# A nanobody against a Dam-replacing domain protein

The site on this bacterial Dam-replacing domain protein poses a problem of mixed chemistry. Glutamates, which are costly to take out of water, lie beside leucine and phenylalanine side chains that favor burial. A binder has to cover the greasy patches without leaving the charges stranded.

Target sequence: MDCGWILDIMNCVEKLENKEFSLEEIYTFENFLSKKHPENKHIKDKIRQQLQILRDKGYLEFINRGFYKIK

Starting nanobody: QVQLVESGGGLVQAGGSLRLSCAASGSTSGLSRMGWYRQAPGKQRELVAVIDKAGSANYADSVEGRSTISSDNAKNTVYLQLSSLKPEDTAVYYCNARIIIASGSLEVYRYWGQGTQVTVSS

Folding the sequences together gives this model.
């Protein structure tokens, strides 16, 4: 169930406060996200999935391997 | 708290090279990336290059192909090699570090160095 995932990822991204960040930086939120979504055992996979959704919806762009920029 | 110590700035002729260094010390647990920003007179501070703890790097378009960022994670030190320098590269270069703590609430801390002047003469 993806309820709340996109919002939690957006909150993590906003905490970084810069227009750009790396995948490894979002991964540092893994423990925080695991507590909010204890049923998911593949947090890193879900993070990548949600970032792709945000890219497809126009909220961010992939600028190179493992780096993202907020539009 | 984290302290960032920069070195390697100076005056160089156009076409020349410089290597900037920045060492982080103090409470470096959670260090997620280090990098360099620069600010020319009358301009906003802009990204130059960043490298995360996995060694992945991102460069501004203006220096891509002319710069290399690298890290020595054991020393919490980042290096920026600038080559083919141009007068428009003249700026104060600032080391930056981001610390992420996600052990309850989300805490993100940012630290800046004092800056090192790079001056490129024509």
């Amino acid at each position: 169930m993806d309820c709340g995932w996109i919002l939690d990822i957006m909150n993590c991204v906003e905490k970084l406060e810069n227009k750009e960040f790396s995948l490894e930086e979002i991964y540092t939120f893994e423990n925080f996200l695991s507590k909010k979504h204890p049923e998911n055992k593949h947090i890193k996979d879900k993070i990548r999935q949600q970032l792709q959704i945000l890219r497809d919806k126009g909220y961010l762009e992939f600028i190179n391997r493992g780096f993202y920029k907020i539009k | 708290q984290v302290q960032l110590v920069e070195s390697g700035g100076g005056l160089v002729q156009a076409g020349g090279s410089l290597r900037l260094s920045c060492a982080a010390s103090g409470s470096t647990s959670g260090l997620s990336r280090m990098g360099w920003y620069r600010q020319a007179p009358g301009k906003q501070r802009e990204l130059v290059a960043v490298i995360d703890k996995a060694g992945s790097a991102n460069y501004a378009d203006s220096v891509e192909g002319r710069s290399t960022i690298s890290s020595d994670n054991a020393k919490n030190t980042v290096y920026l090699q600038l080559s083919s320098l141009k007068p428009e590269d003249t700026a104060v270069y600032y080391c930056n570090a981001r610390i992420i703590i996600a052990s309850g609430s989300l805490e993100v801390y940012r630290y800046w160095g004092q800056g090192t002047q790079v001056t490129v003469s024509s």

No experiments enter into this, and all structures and binding effects are computational predictions. Numbering is sequential along each chain, not an antibody scheme.

At the start, the nanobody's CDR3 lies across the target's helical Leu16, Glu25 and Phe29, while CDR2 meets Ser22, Glu24 and the strand residue Phe67. Binder Arg33 and Arg98 both form salt bridges with target Glu25. Each variant is built on, and compared with, the best design so far, the incumbent.

## 1. Asp52→Asn, Ile100→Thr, Val108→Gln

Here is how this variant comes out: it is predicted to bind far worse. In the incumbent, Asp52 of CDR2 hydrogen-bonds to target Ser22. In CDR3, Ile100 packs against target Leu16, Glu25 and Phe29, and Val108 against Lys15 and Leu16. The variant has no reliable pose. Making two hydrophobic contacts polar is a plausible cause, though the three mutations cannot be separated.

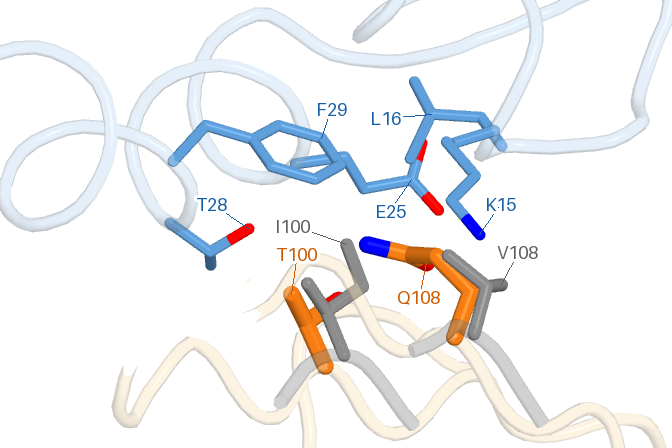
Val108→Gln and Ile100→Thr near target Lys15, Leu16, Glu25 and Phe29, with old side chains gray, new ones orange and target residues blue. The close-ups each come from a single predicted structure, whose polar contacts are dashed; the description keeps to bonds found in a majority of the models.

## 2. Asn58→Arg, Arg98→Lys, Arg110→Leu

Computed for these mutations: weaker binding. Asn58 in CDR2 hydrogen-bonds to target Asn64 and rests on Phe67. In CDR3, Arg98 engages target Asn18, the Glu20 backbone and Glu25, while Arg110 pairs with Glu17. Leucine cannot make that last salt bridge, but without a dependable model the blame stays shared.

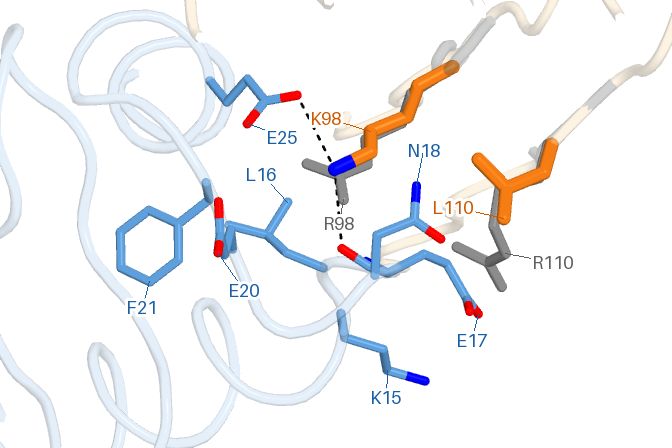
Arg98→Lys and Arg110→Leu beside target Glu17, Asn18, Glu20 and Glu25.

## 3. Asp52→Arg, Ser56→Glu, Leu106→Gly

With the incumbent as baseline, this set lowers predicted affinity. Ser56 in CDR2 only grazes the target, but Leu106 in CDR3 covers target Cys12, Lys15, Phe29 and Phe32. Glycine removes that side chain entirely, and arginine puts a long cation where Asp52 meets target Ser22. Either could matter, and no convincing pose emerges to decide.

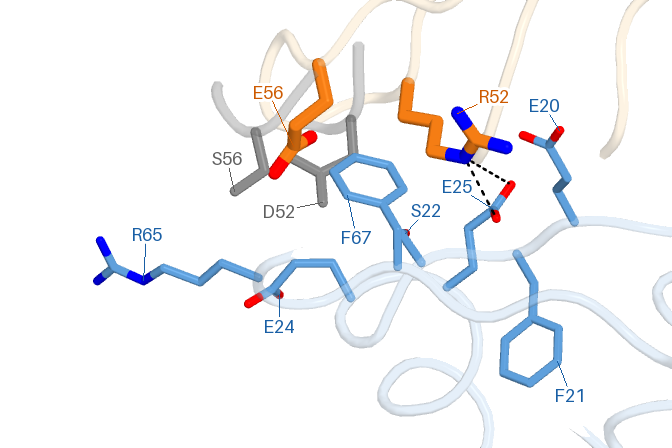
Asp52→Arg and Ser56→Glu near target Ser22, Glu24, Arg65 and Phe67.

## 4. Ser32→Ile, Asp52→Leu

Given these two mutations, the nanobody is predicted to bind better. In CDR1, Ile32 gives up serine's hydrogen bond to target Glu25 but packs against Glu24, Glu25 and Thr28. Leu52 loses the hydrogen bond to target Ser22, keeps the packing on Ser22 and Glu24, and reaches Phe67.

I read this as a useful trade of hydrogen bonds for nonpolar coverage, perhaps helped by removing a negative charge beside Glu24. Both mutations carry forward in the new incumbent.

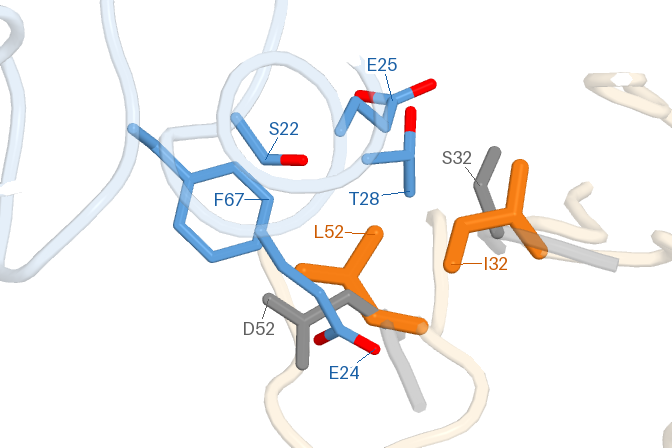
Asp52→Leu and Ser32→Ile among target Ser22, Glu24, Glu25, Thr28 and Phe67.

## 5. Ser56→Arg, Arg98→Phe

The story for this pair is much weaker predicted binding. In the incumbent, Ser56 now rests on target Phe67 and Arg98 still pairs with Glu25. The variant cannot be placed with confidence. I suspect position 98, since an aromatic ring offers the carboxylate no countercharge, although Arg56 may contribute.

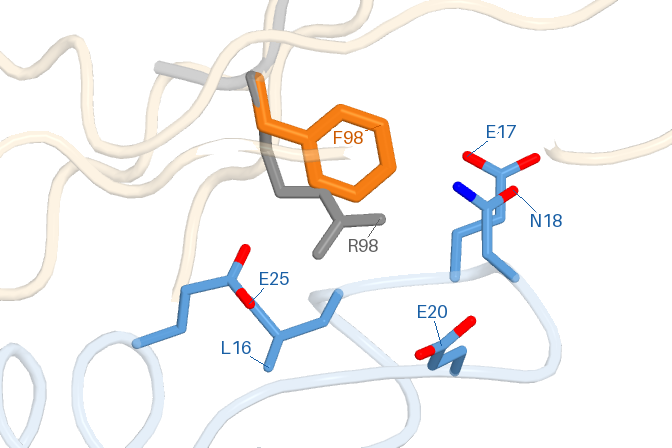
Arg98→Phe near target Leu16, Asn18 and Glu25, with the variant laid onto the earlier design's pose.

## 6. Ile100→Thr, Val108→Leu

Computed for these two: far weaker binding. Threonine introduces a hydroxyl where Ile100 meets target Leu16 and Phe29. Leucine keeps position 108 hydrophobic but changes its length and branching against target Lys15 and Leu16. With no trustworthy pose, polarity and shape both remain candidates.

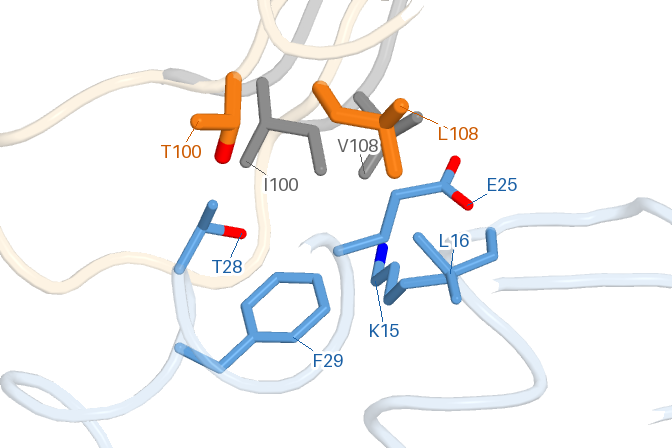
Val108→Leu and Ile100→Thr facing target Lys15, Leu16, Glu25 and Phe29.

## 7. Leu52→Asn

Relative to the incumbent, this mutation sharply lowers predicted affinity. Leu52 spans target Ser22, Glu24 and Phe67, whereas the asparagine variant finds no settled pose. The two side chains are similar in size, so leucine's nonpolar surface probably matters. Polarity cannot be the whole explanation, because the starting design docks with aspartate here.

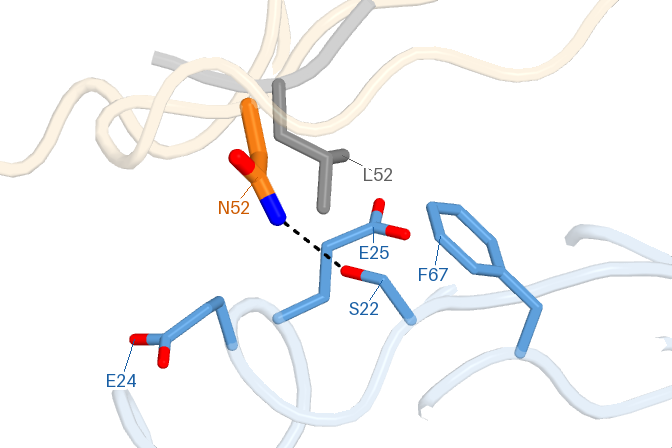
Leu52→Asn beside target Ser22, Glu24, Glu25 and Phe67.

## 8. Lys53→Arg, Ala54→Tyr

If the nanobody takes these CDR2 mutations, it is expected to bind worse. Lys53 only brushes target Glu24, and arginine makes no lasting contact. The backbone hydrogen bond from Ala54 to Glu24 disappears, with tyrosine hardly touching that residue. Arg98 gains a hydrogen bond to target Asn18, but Ile32 comes off Glu24 and Thr28, suggesting that the bulkier loop unsettles its neighbor.

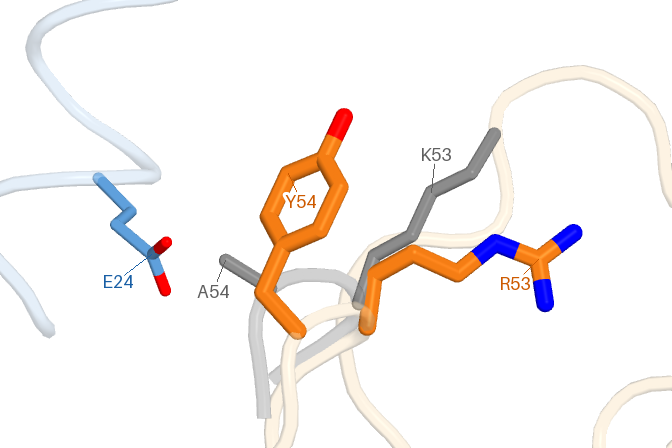
Ala54→Tyr and Lys53→Arg near target Glu24.

## 9. Ser56→Asn, Arg98→Lys, Arg110→Gln

Here is the result for this trio: it is predicted to bind better. Asn56 rests on target Phe67 as serine did. Lys98 keeps the Glu25 salt bridge and hydrogen-bonds to target Asn18 and the Leu16 backbone. Gln110 surrenders the Glu17 salt bridge and also hydrogen-bonds to Asn18.

Smaller polar groups may fit this target loop more neatly than two arginines, though no mutation earns the credit alone. Lys98 also appeared in variant 2, so its company evidently matters. All three join the incumbent.

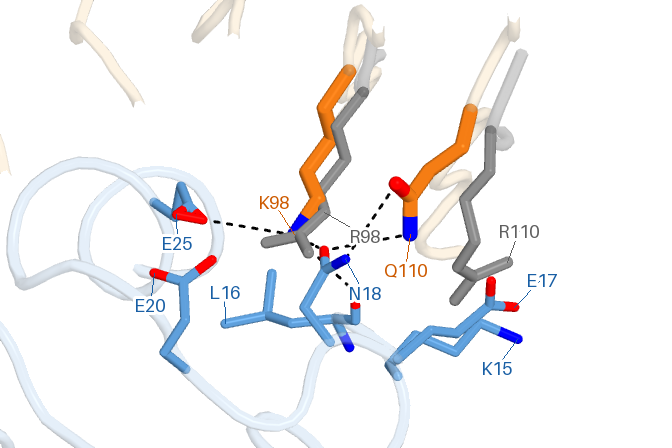
Arg98→Lys and Arg110→Gln around target Leu16, Glu17, Asn18 and Glu25.

## 10. Asn56→Met, Ala57→Thr, Val108→Leu

Computed for this combination: much weaker binding. Asn56 lies against target Phe67, Ala57 scarcely reaches it, and Val108 packs on Lys15, Leu16 and Phe29. The variant yields no credible complex. Leu108 has now featured in two large losses, hinting at a snug fit for valine, although it was never changed alone.

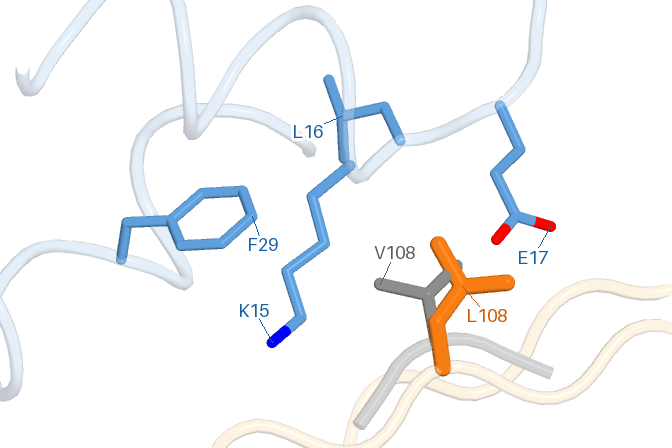
Val108→Leu against target Lys15, Leu16 and Phe29.

## 11. Leu52→Phe, Lys98→Trp, Gln110→His

Against the incumbent, these mutations greatly reduce predicted affinity, and the pose becomes uncertain. Tryptophan cannot reproduce the salt bridge from Lys98 to target Glu25. Phenylalanine may crowd the space Leu52 fills beside target Ser22 and Phe67, and histidine may miss the hydrogen bond from Gln110 to Asn18.

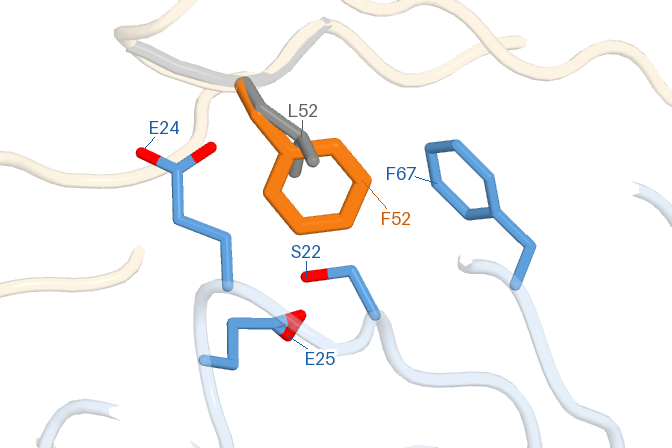
Leu52→Phe near target Ser22, Glu24 and Phe67, with the variant laid onto the earlier design's pose.

## 12. Ser103→Gly

Given this CDR3 mutation, the nanobody is predicted to bind about the same. Ser103 has no persistent contact, while glycine makes a main-chain hydrogen bond to the backbone of target Phe32. Elsewhere, Val50 and Leu106 gain packing, but Asn56 leaves target Phe67 and Asn58 loses Asn64. The changes seem to cancel, and serine stays.

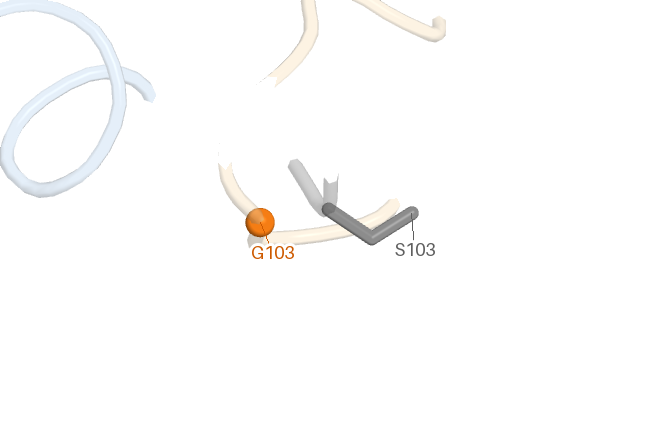
Ser103→Gly, with no target residue close enough to be drawn.

## 13. Asn56→Ser, Ile100→Val

This pair comes out with weaker predicted binding. Ile100 packs on target Glu25, Thr28 and Phe29, but valine, one carbon shorter, holds only Thr28. Ser56 also retreats to a glancing contact with target Phe67. Thinner packing at both sites plausibly explains the loss.

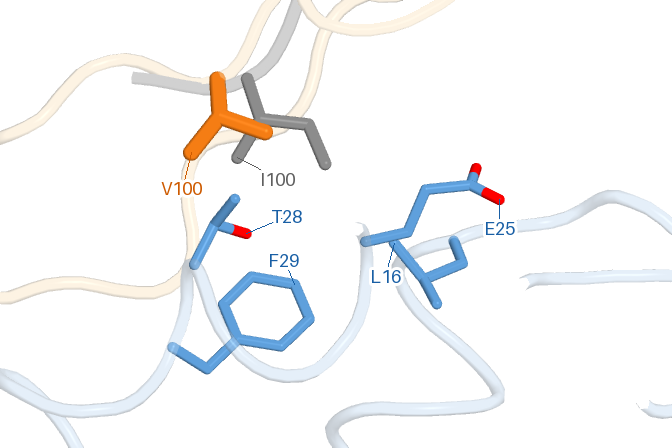
Ile100→Val beside target Glu25, Thr28 and Phe29.

## 14. Leu106→Val

Computed for this mutation: far tighter binding. Leu106 touches target Lys15, Phe29 and Phe32, while valine touches only Phe29. Val108 also loses target Lys15, and Gln110 gains a hydrogen bond to Glu17.

The contacts hardly explain so large a gain. A compact, β-branched residue may help CDR3 settle into its bound shape, but that is conjecture. The effect does belong to this one mutation, which enters the incumbent.

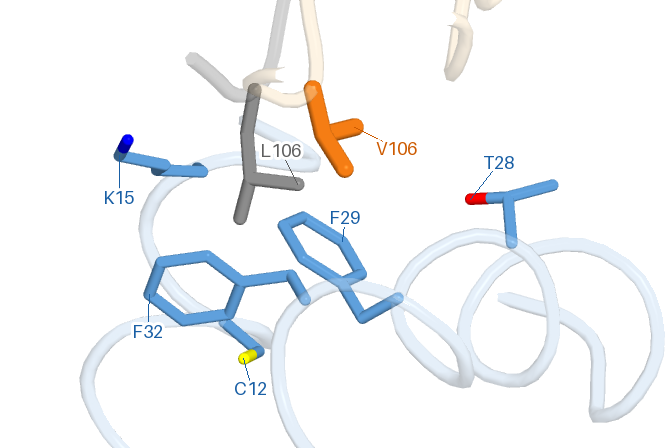
Leu106→Val near target Cys12, Lys15, Phe29 and Phe32.

## 15. Ala57→Ile

With the incumbent as baseline, this mutation leaves predicted affinity essentially level. Both side chains merely skim target Asn64 and Phe67, so the added hydrophobic bulk apparently finds little to bury against. Alanine stays.

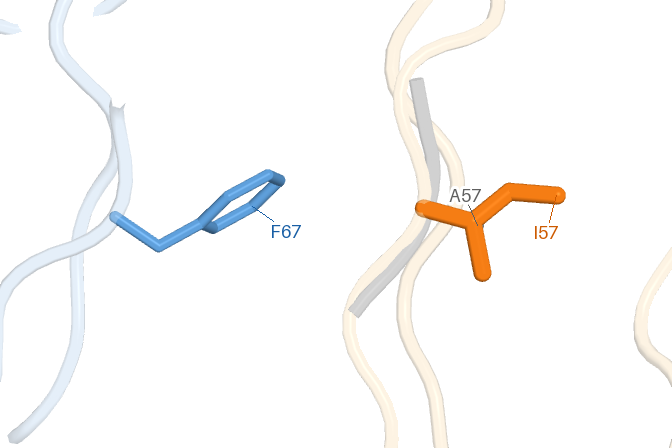
Ala57→Ile near target Phe67.

## 16. Val50→Tyr, Asn56→Arg, Ile100→Val

If the nanobody carries these three, it is predicted to bind worse. Val50 and Asn56 in CDR2 make only marginal contact with target Phe67 in the incumbent. Their replacements both pack on it, and Tyr50 hydrogen-bonds to the target backbone at Phe21, Arg56 at Arg65. Val100, however, loses target Glu25 and keeps only Thr28. That loss may outweigh the gains, or the larger side chains may carry costs of their own.

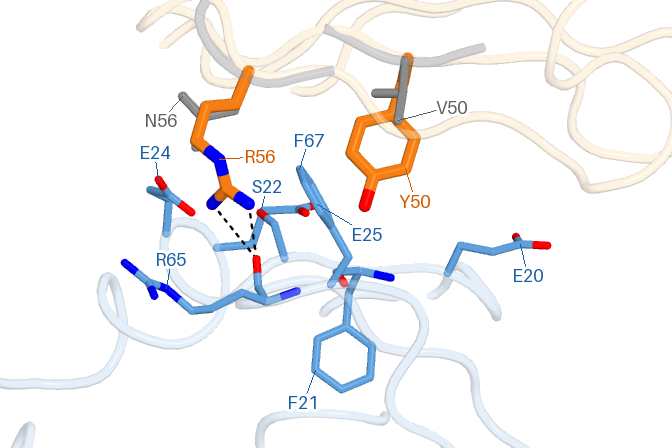
Asn56→Arg and Val50→Tyr near target Phe21, Arg65 and Phe67.

## 17. Ile32→Tyr, Ile100→Val, Val108→Tyr

The verdict on this set is far weaker predicted binding. Ile32 rests on target Glu25, Ile100 on Glu25 and Thr28, and Val108 on Leu16. No reliable pose survives. Two tyrosines may be too bulky for these aliphatic positions, while valine shortens the reach of position 100.

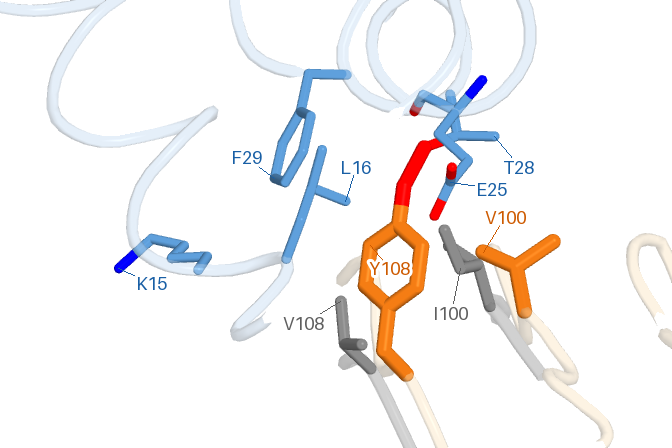
Val108→Tyr and Ile100→Val near target Leu16, Glu25, Thr28 and Phe29.

## 18. Asn56→His, Lys98→Ala, Ile100→Ser

Computed here: much weaker binding, with no well-defined complex. Asn56 is peripheral, but alanine removes the side chain linking position 98 to target Leu16, Asn18 and Glu25. Serine strips most of the surface that Ile100 lays on Glu25 and Thr28. Losing two Glu25 partners together is the likeliest cause.

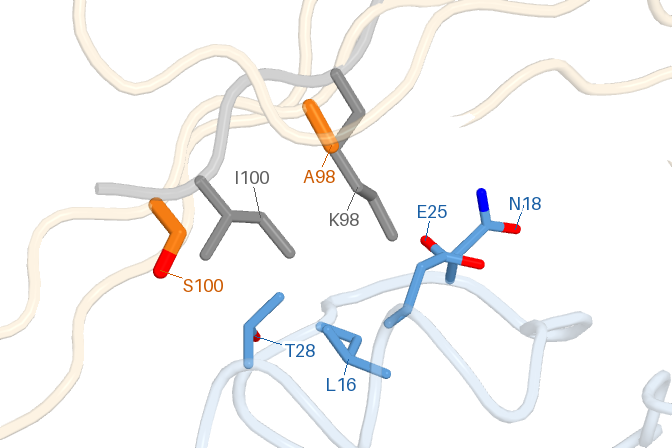
Lys98→Ala and Ile100→Ser facing target Leu16, Asn18, Glu25 and Thr28.

## The final design

The best design is variant 14, carrying Ser32→Ile, Asp52→Leu, Ser56→Asn, Arg98→Lys, Leu106→Val and Arg110→Gln. It is predicted to bind far better than the start, with a confidently modelled interface.

Final nanobody: QVQLVESGGGLVQAGGSLRLSCAASGSTSGLIRMGWYRQAPGKQRELVAVILKAGNANYADSVEGRSTISSDNAKNTVYLQLSSLKPEDTAVYYCNAKIIIASGSVEVYQYWGQGTQVTVSS

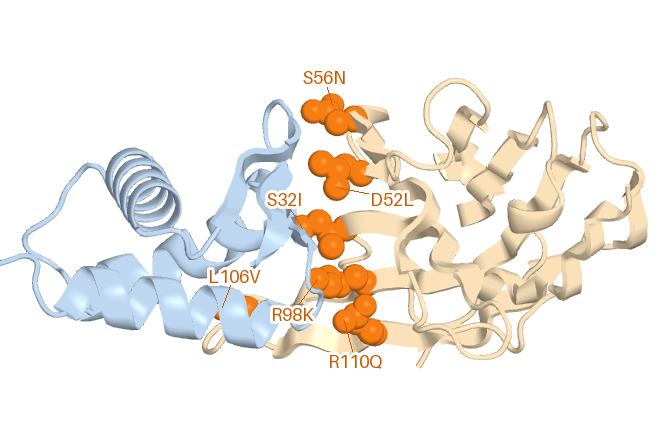
The final complex, with the target pale blue, the binder pale orange and side chains that differ from the start as orange spheres.

## What this target wants

The predictions favor positive charge at target Glu25, supplied by binder Arg33 and Lys98, with Ile32 and Ile100 packed alongside. The target's Glu17–Asn18 loop suits hydrogen-bonding partners: Lys98, Gln110 and framework Tyr37.

For packing, they favor modest aliphatic side chains: binder Leu52 against target Ser22 and Phe67, Val106 against Phe29, and Val108 against Leu16. Positions 52 and 106 have the clearest support, since each was changed alone. Binder positions 57 and 103 tolerate the single substitutions tried, without benefit.

They disfavor asparagine at 52 and, on the weaker evidence of combined mutations, an uncharged residue at 98, anything smaller than isoleucine at 100 and anything larger than valine at 108. Every variant that adds an aromatic ring also fares worse. On this surface, well-fitted side chains appear to count for more than extra contacts.